Tuning a minibinder against the toxin RelE

The target is RelE, an addiction module toxin from Legionellales.

Target sequence: MDTLFIKTTPAFDRVAKKLFTTDVLEELYDYLSEHPEKGDIIAGTGGVRKLRWKTGRNNKGKSGGVRVLYHYSKDILIILITAYSKTDKENITQAERNELKQLMPNLIEKYKSEL

Starting design, a 63-residue minibinder: EIPEIDPDKPGGLSAEDQLYLLAFRMQYMPGLSDEEYNKYTETEEGKKKLIKKYNEYVKKEKQ

The predicted pose of the binder on its target:
Amino acid sequence: MDTLFIKTTPAFDRVAKKLFTTDVLEELYDYLSEHPEKGDIIAGTGGVRKLRWKTGRNNKGKSGGVRVLYHYSKDILIILITAYSKTDKENITQAERNELKQLMPNLIEKYKSEL
Amino acid sequence: EIPEIDPDKPGGLSAEDQLYLLAFRMQYMPGLSDEEYNKYTETEEGKKKLIKKYNEYVKKEKQ
């Protein structure tokens, strides 16, 4: 009886309200529960994954949607860290990757302790 | 709802505080070079300036 927990940070919750319709956000959670390894690991972040996702908002052929940043501890936990629209941000910079790498062990420990 | 951050709290910034600041920078300050970014994270003056900008943003969203 394996239970995979999905947790969101308050930072993720705030941006998700701006980036996704409710239906699309629910689809994201369902997708990750079934395909937690689908996102590509971002080099230099200590294992943060990036997943492309749709917004569900009116997108008349505009930009490539949203990027969702998350962590996956195998068979235990998904942490949705934050997200961004490609219209607002092109790529994750080296400085941002470095900061994620420093943050992630403490963040993972915190959310695991709340299981 | 995201919290304001106390720039003078004992023990410094928690991992969650750092995440709030990172998400804020990614969304509202996306054009920073790595050198400009590191000034906000590596110096006490830069951290306090960043926290002030973040707190102003949080206050505006509550209104």

The binder's first helix lies across the target, with Leu19 against target Thr9, Ile81 and Leu107, Leu22 against target Glu96, Glu99 and Leu100, and Met26 against target Tyr84 and Lys89. Its second helix meets the target around Ala95, and its third faces target Arg14 and Lys18. Every structure and outcome here is a computed prediction, not a laboratory measurement. Each candidate mutates the working design, the best so far, and is compared with it.

Candidate 1 changes leucine 19 to asparagine, alanine 23 to serine and methionine 26 to glutamate. Leu19 and Met26 make the contacts just described, while Ala23 grazes target Ala11 and Thr82. The candidate underperforms badly in silico, and the starting design stays. No reliable binding pose emerges, probably because polar groups are costly to bury on this largely nonpolar surface.

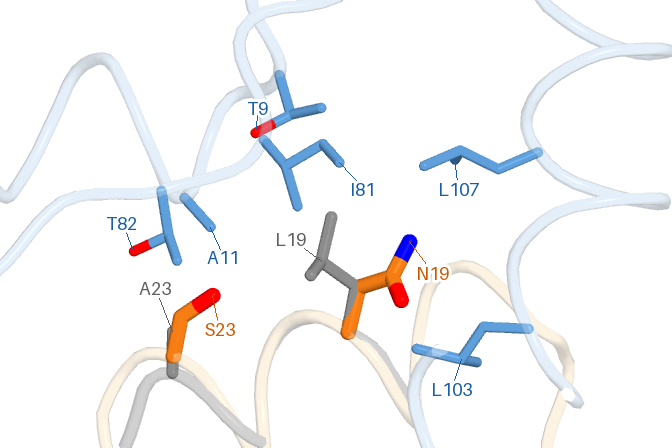
Leucine 19 to asparagine and alanine 23 to serine, laid onto the starting pose near target Thr9, Ile81 and Leu107, with old side chains gray, new ones orange and target residues blue. In every panel, a dashed line is a polar contact in that particular model; the text counts only contacts that most of the models share.

Candidate 2 changes aspartate 34 to asparagine, tyrosine 37 to tryptophan and asparagine 38 to histidine. All sit in the second helix near target Ala95, and Tyr37 also touches target Glu96 and hydrogen-bonds to Glu99. It underperforms in silico and is set aside. Trp37 keeps the packing but not the hydrogen bond, and neither Asn34 nor His38 holds a contact, suggesting a looser second helix.

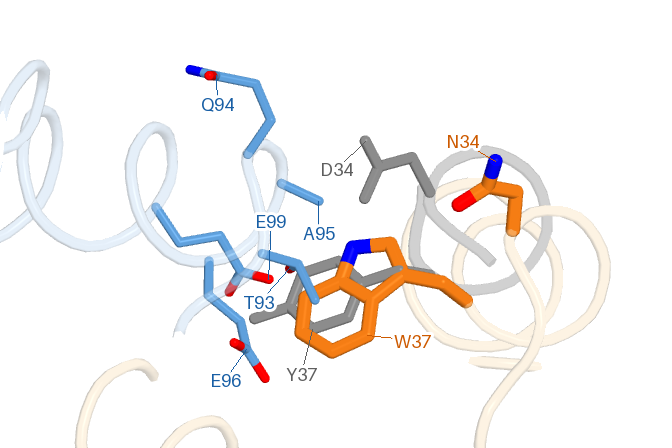
Tyrosine 37 to tryptophan and aspartate 34 to asparagine, beside target Ala95, Glu96 and Glu99.

Candidate 3 changes leucine 19 to lysine, tyrosine 20 to tryptophan and glutamate 61 to aspartate. Next to Leu19's nonpolar patch, Tyr20 rests on target Pro10, while Glu61 forms salt bridges with target Arg14 and Lys18. Heavy underperformance in silico rules it out. The binder finds no dependable placement. Burying a charge at position 19 is a plausible cause, though the other mutations may contribute.

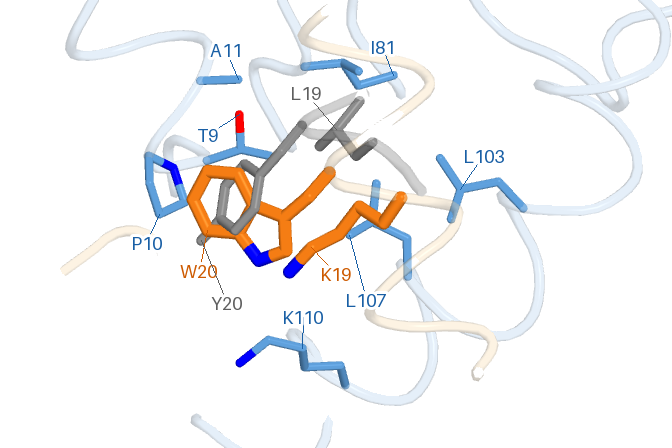
Leucine 19 to lysine and tyrosine 20 to tryptophan, near target Pro10, Ile81 and Leu107.

Candidate 4 changes glutamine 27 to methionine and tyrosine 37 to asparagine. Gln27, in the first helix, only brushes target Val15 and Lys18, whereas Tyr37 lies on target Ala95 and Glu96 and bonds to Glu99. The pair outperforms the start in silico and becomes the working design. Met27 packs against target Val15, Lys18 and Leu19, where a flexible nonpolar chain seems well suited. Asn37 makes only light contact, but binder Asp34 gains a hydrogen bond to target Thr93, perhaps because the smaller neighbor lets the helix settle. Either mutation could account for the gain.

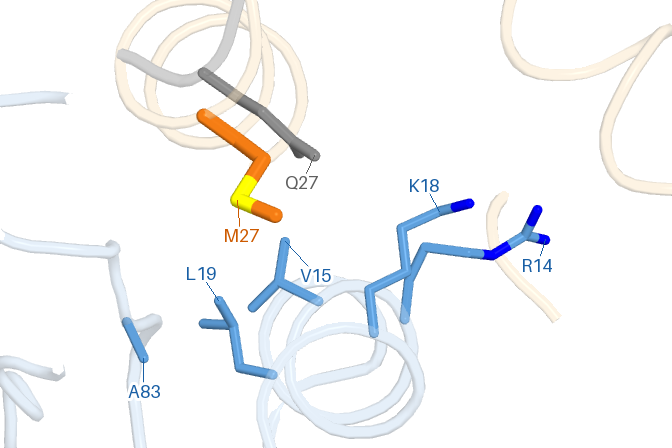
Glutamine 27 to methionine, beside target Val15, Lys18 and Leu19.

Candidate 5 changes tyrosine 20 to serine and proline 30 to aspartate. Tyr20 now covers target Pro10 and Ala11, and Pro30, in the loop after the first helix, rests on target Asp88 and Lys89. In silico it underperforms, so neither mutation is kept. Both replacements merely skim the target. Serine is probably too small to cover what the ring did, and Asp30 brings a negative charge near target Asp88.

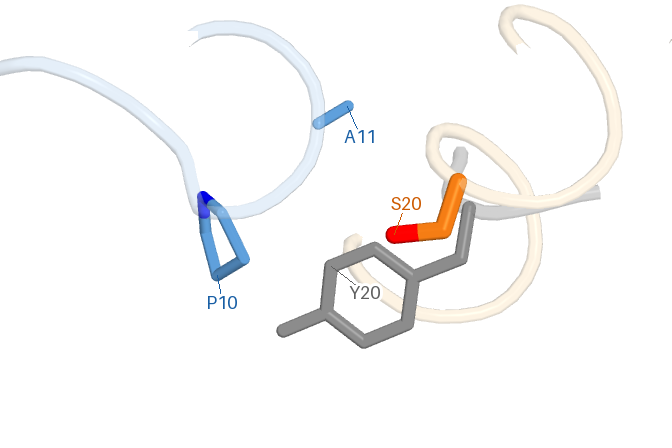
Tyrosine 20 to serine, beside target Pro10 and Ala11.

Candidate 6 changes asparagine 38 to glycine and glutamate 61 to arginine. Asn38 lightly touches target Ala95, and Glu61 pairs with target Arg14 and Lys18. This combination underperforms in silico and is dropped. Arg61 sits close to target Arg14, likely trading attraction for repulsion. Glycine may also loosen the second helix, where binder Asp34 loses hydrogen bonds to target Thr93 and the Ala95 backbone.

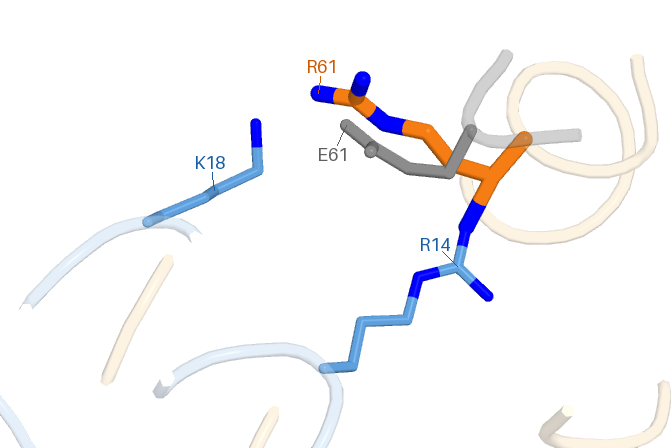
Glutamate 61 to arginine, facing target Arg14 and Lys18.

Candidate 7 changes alanine 23 to phenylalanine and asparagine 37 to valine. Ala23 is just in reach of target Ala11 and Thr82, as Asn37 is of target Thr93, Ala95 and Glu96. The result underperforms in silico and is not adopted. Val37 only grazes target Glu99. Phe23 packs against target Ile81, Thr82 and Leu100, but binder Leu19, Met26 and Met27 all swap partners. The bulky ring may gain its contacts by displacing the helix.

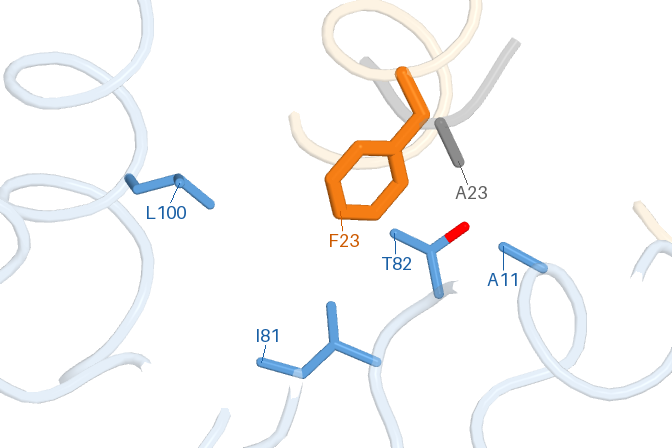
Alanine 23 to phenylalanine, among target Ile81, Thr82 and Leu100.

Candidate 8 changes glutamine 18 to methionine, tyrosine 28 to alanine and leucine 32 to isoleucine. Gln18 leans on target Leu103 and Tyr28 on target Lys18, while Leu32 brushes target Thr93. It performs about the same in silico, leaving the working design in place. Met18 adds contact with target Gln102, but Ala28 loses touch and binder Met27 slips off target Val15 and Lys18. Gains and losses may cancel.

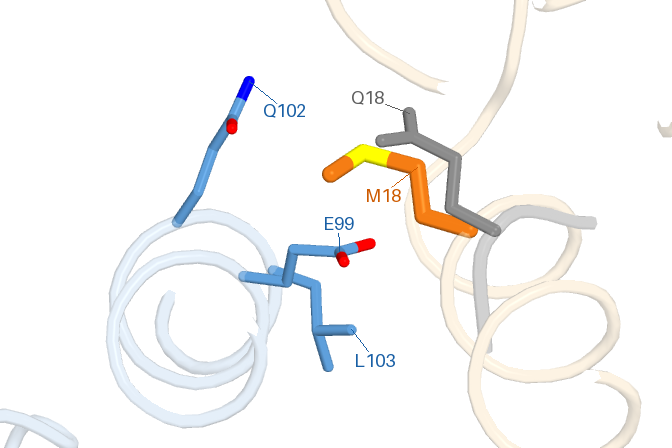
Glutamine 18 to methionine, near target Gln102 and Leu103.

Candidate 9 changes proline 30 to phenylalanine and aspartate 34 to glutamine. Pro30 sits against target Asp88 and Lys89, and Asp34 hydrogen-bonds to target Thr93 and the Ala95 backbone. It underperforms by a wide margin in silico and is discarded. No trustworthy pose is found. A short aspartate suits the exposed backbone at the start of a target helix, and longer, neutral glutamine may not; losing proline could also reshape the binder's loop.

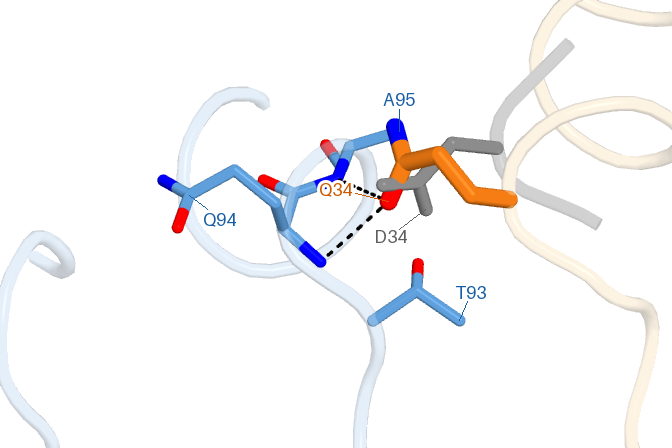
Aspartate 34 to glutamine, beside target Thr93, Gln94 and Ala95.

Candidate 10 changes alanine 15 to isoleucine, glutamate 16 to threonine and lysine 39 to tyrosine. Early in the first helix, Ala15 skims target Leu103 and Asn106, and Glu16 forms a salt bridge with target Lys110. Lys39 has no lasting target contact. The trio outperforms the working design in silico and replaces it. Ile15 packs against target Asn106 and Leu107, Thr16 meets target Pro10, and Tyr39 stays clear. The new packing plausibly outweighs the lost salt bridge, though no mutation is tested alone.

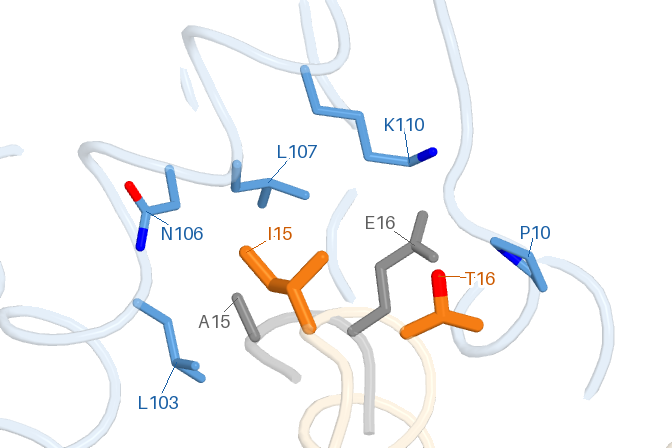
Alanine 15 to isoleucine and glutamate 16 to threonine, near target Pro10, Asn106, Leu107 and Lys110.

Candidate 11 changes proline 10 to valine, tyrosine 20 to phenylalanine and glutamate 42 to lysine. Of these binder residues, only Tyr20 steadily touches the target, at Pro10 and Ala11. In silico it comes out roughly level and is not carried forward. Phe20 keeps both contacts and reaches target Arg14, suggesting that the ring matters more than the hydroxyl.

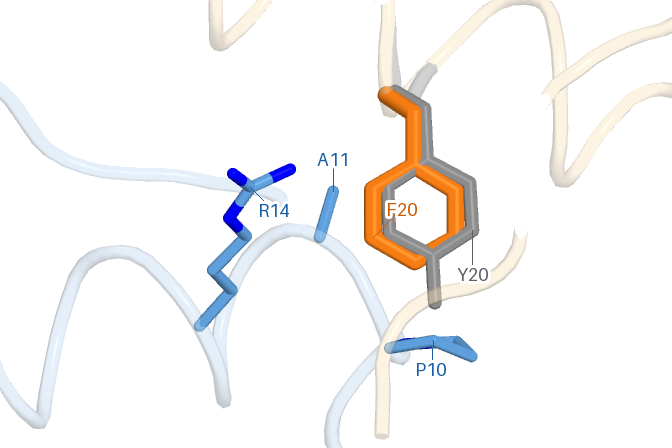
Tyrosine 20 to phenylalanine, beside target Pro10, Ala11 and Arg14.

Candidate 12 changes proline 10 to valine, tyrosine 20 to phenylalanine and phenylalanine 24 to tyrosine. Tyr20 covers target Pro10 and Ala11, while binder Pro10 and Phe24 have no steady partner on the target. Performance in silico is essentially unchanged, and the working design stands. Phe20 packs as in the previous candidate, and Tyr24's added hydroxyl finds no lasting target contact.

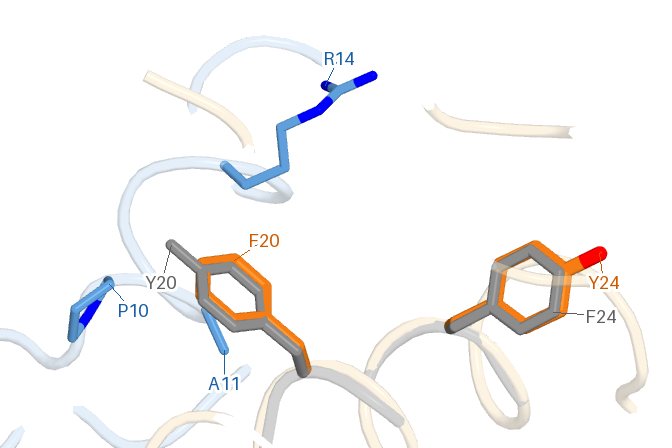
Tyrosine 20 to phenylalanine and phenylalanine 24 to tyrosine, with target Pro10, Ala11 and Arg14.

Candidate 13 changes asparagine 37 to leucine and asparagine 38 to tyrosine. Both asparagines lightly touch target Ala95, and Asn37 also grazes target Thr93 and Glu96. The pair underperforms severely in silico and is rejected. Leu37 presses on target Thr93, Tyr38 holds no contact, and binder Asp34 loses hydrogen bonds to target Thr93 and the Gln94 backbone. Nonpolar bulk may crowd this polar junction.

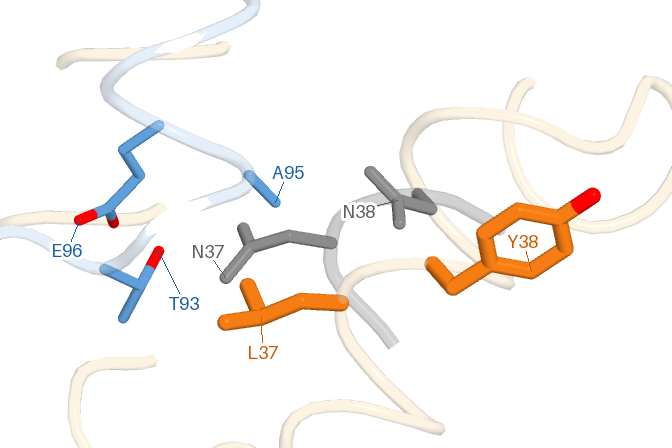
Asparagine 37 to leucine and asparagine 38 to tyrosine, near target Thr93, Ala95 and Glu96.

Candidate 14 changes tyrosine 20 to phenylalanine and lysine 53 to alanine. Tyr20 lies on target Pro10 and Ala11; Lys53, in the third helix, stays off the target. The candidate ties approximately with the working design in silico and is not kept. Phe20 preserves the packing, so the hydroxyl again looks dispensable.

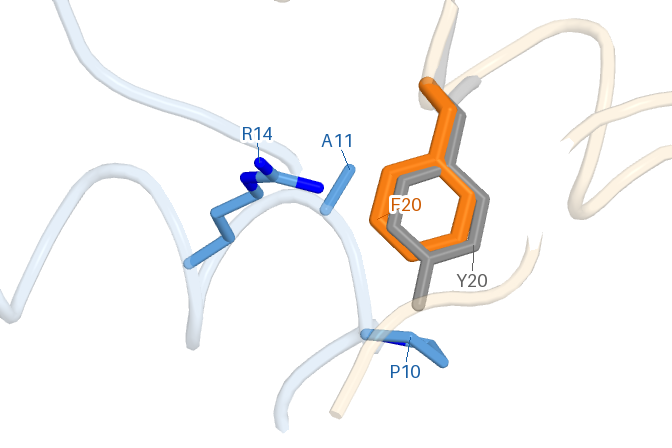
Tyrosine 20 to phenylalanine, shown with target Pro10, Ala11 and Arg14.

Candidate 15 changes proline 10 to valine and glycine 31 to aspartate, both binder loop residues without steady target contacts. There is no clear change in silico, and the working design remains. Neither replacement engages the target, which probably explains the tolerance.

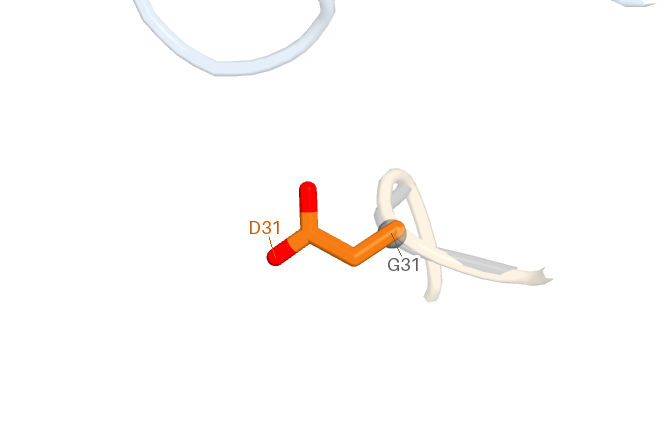
Glycine 31 to aspartate, with no target residue near enough to draw.

Candidate 16 changes glutamate 1 to aspartate and proline 30 to leucine. Glu1, at the binder's tip, forms a salt bridge with target Lys17, and Pro30 contacts target Asp88 and Lys89. In silico the candidate underperforms sharply, and it is abandoned. The shorter Asp1 loses the bridge, Leu30 keeps only target Asp88, and binder Asp34 no longer bonds to target Thr93. Proline's rigidity may help position the second helix, although it is never replaced alone.

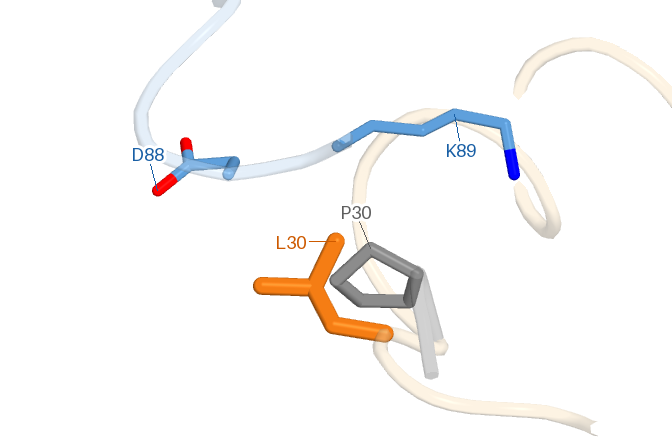
Proline 30 to leucine, beside target Asp88 and Lys89.

Candidate 17 changes isoleucine 2 to valine, leucine 22 to isoleucine and methionine 27 to leucine. Ile2 touches target Arg14, Leu22 target Glu99 and Leu100, and Met27 target Val15, Lys18 and Leu19. It underperforms in silico, so the working design holds. Val2 keeps its contact, but Ile22 retains only target Glu99 and Leu27 only target Val15. Shape and reach appear to matter even among nonpolar side chains.

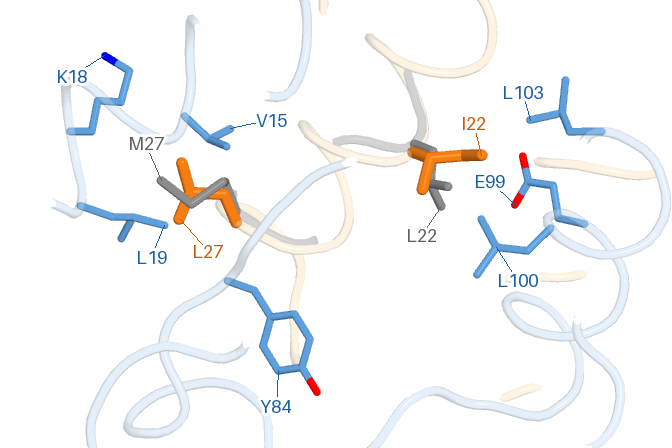
Methionine 27 to leucine and leucine 22 to isoleucine, near target Val15, Lys18, Leu19, Glu99 and Leu100.

The best design overall is candidate 10, which carries Ile15, Thr16, Met27, Asn37 and Tyr39. It far outperforms the start in silico, with a confidently predicted interface.

Final sequence: EIPEIDPDKPGGLSITDQLYLLAFRMMYMPGLSDEENNYYTETEEGKKKLIKKYNEYVKKEKQ

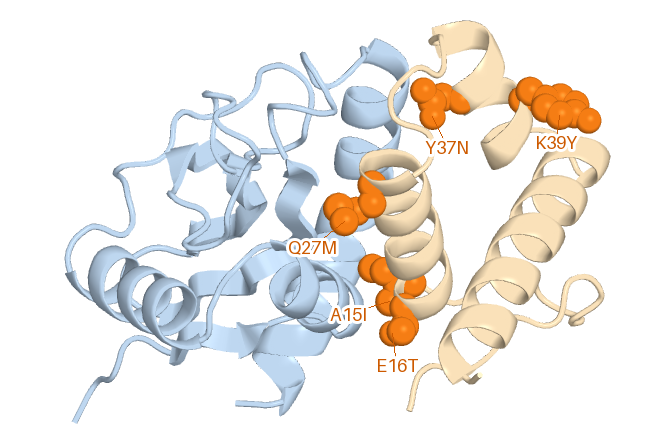
The final complex, with the target pale blue, the binder pale orange and side chains that differ from the start as orange spheres.

The predictions favor a well-fitted nonpolar face on the binder's first helix: Ile15 and Leu19 against target Leu107, Leu22 on target Leu100, Met26 by target Leu69 and Tyr84, and long, flexible Met27 reaching target Val15 and Leu19. Position 20 suits tyrosine or phenylalanine over target Pro10 and Ala11. Beyond that helix, they favor Pro30 in the loop and Asp34 bonding to target Thr93 and the neighboring backbone, with small, polar Asn37 nearby. The final design also matches the target's charges, setting Glu1 against target Lys17, Arg25 against target Glu99 and Glu61 against target Lys18.

Because mutations come in groups, the cautions are inferences. The predictions disfavor polar or charged residues at binder position 19, serine at 20, a bulky ring at 23, large nonpolar groups at 37, a positive charge at 61, and replacing Pro30 or Asp34.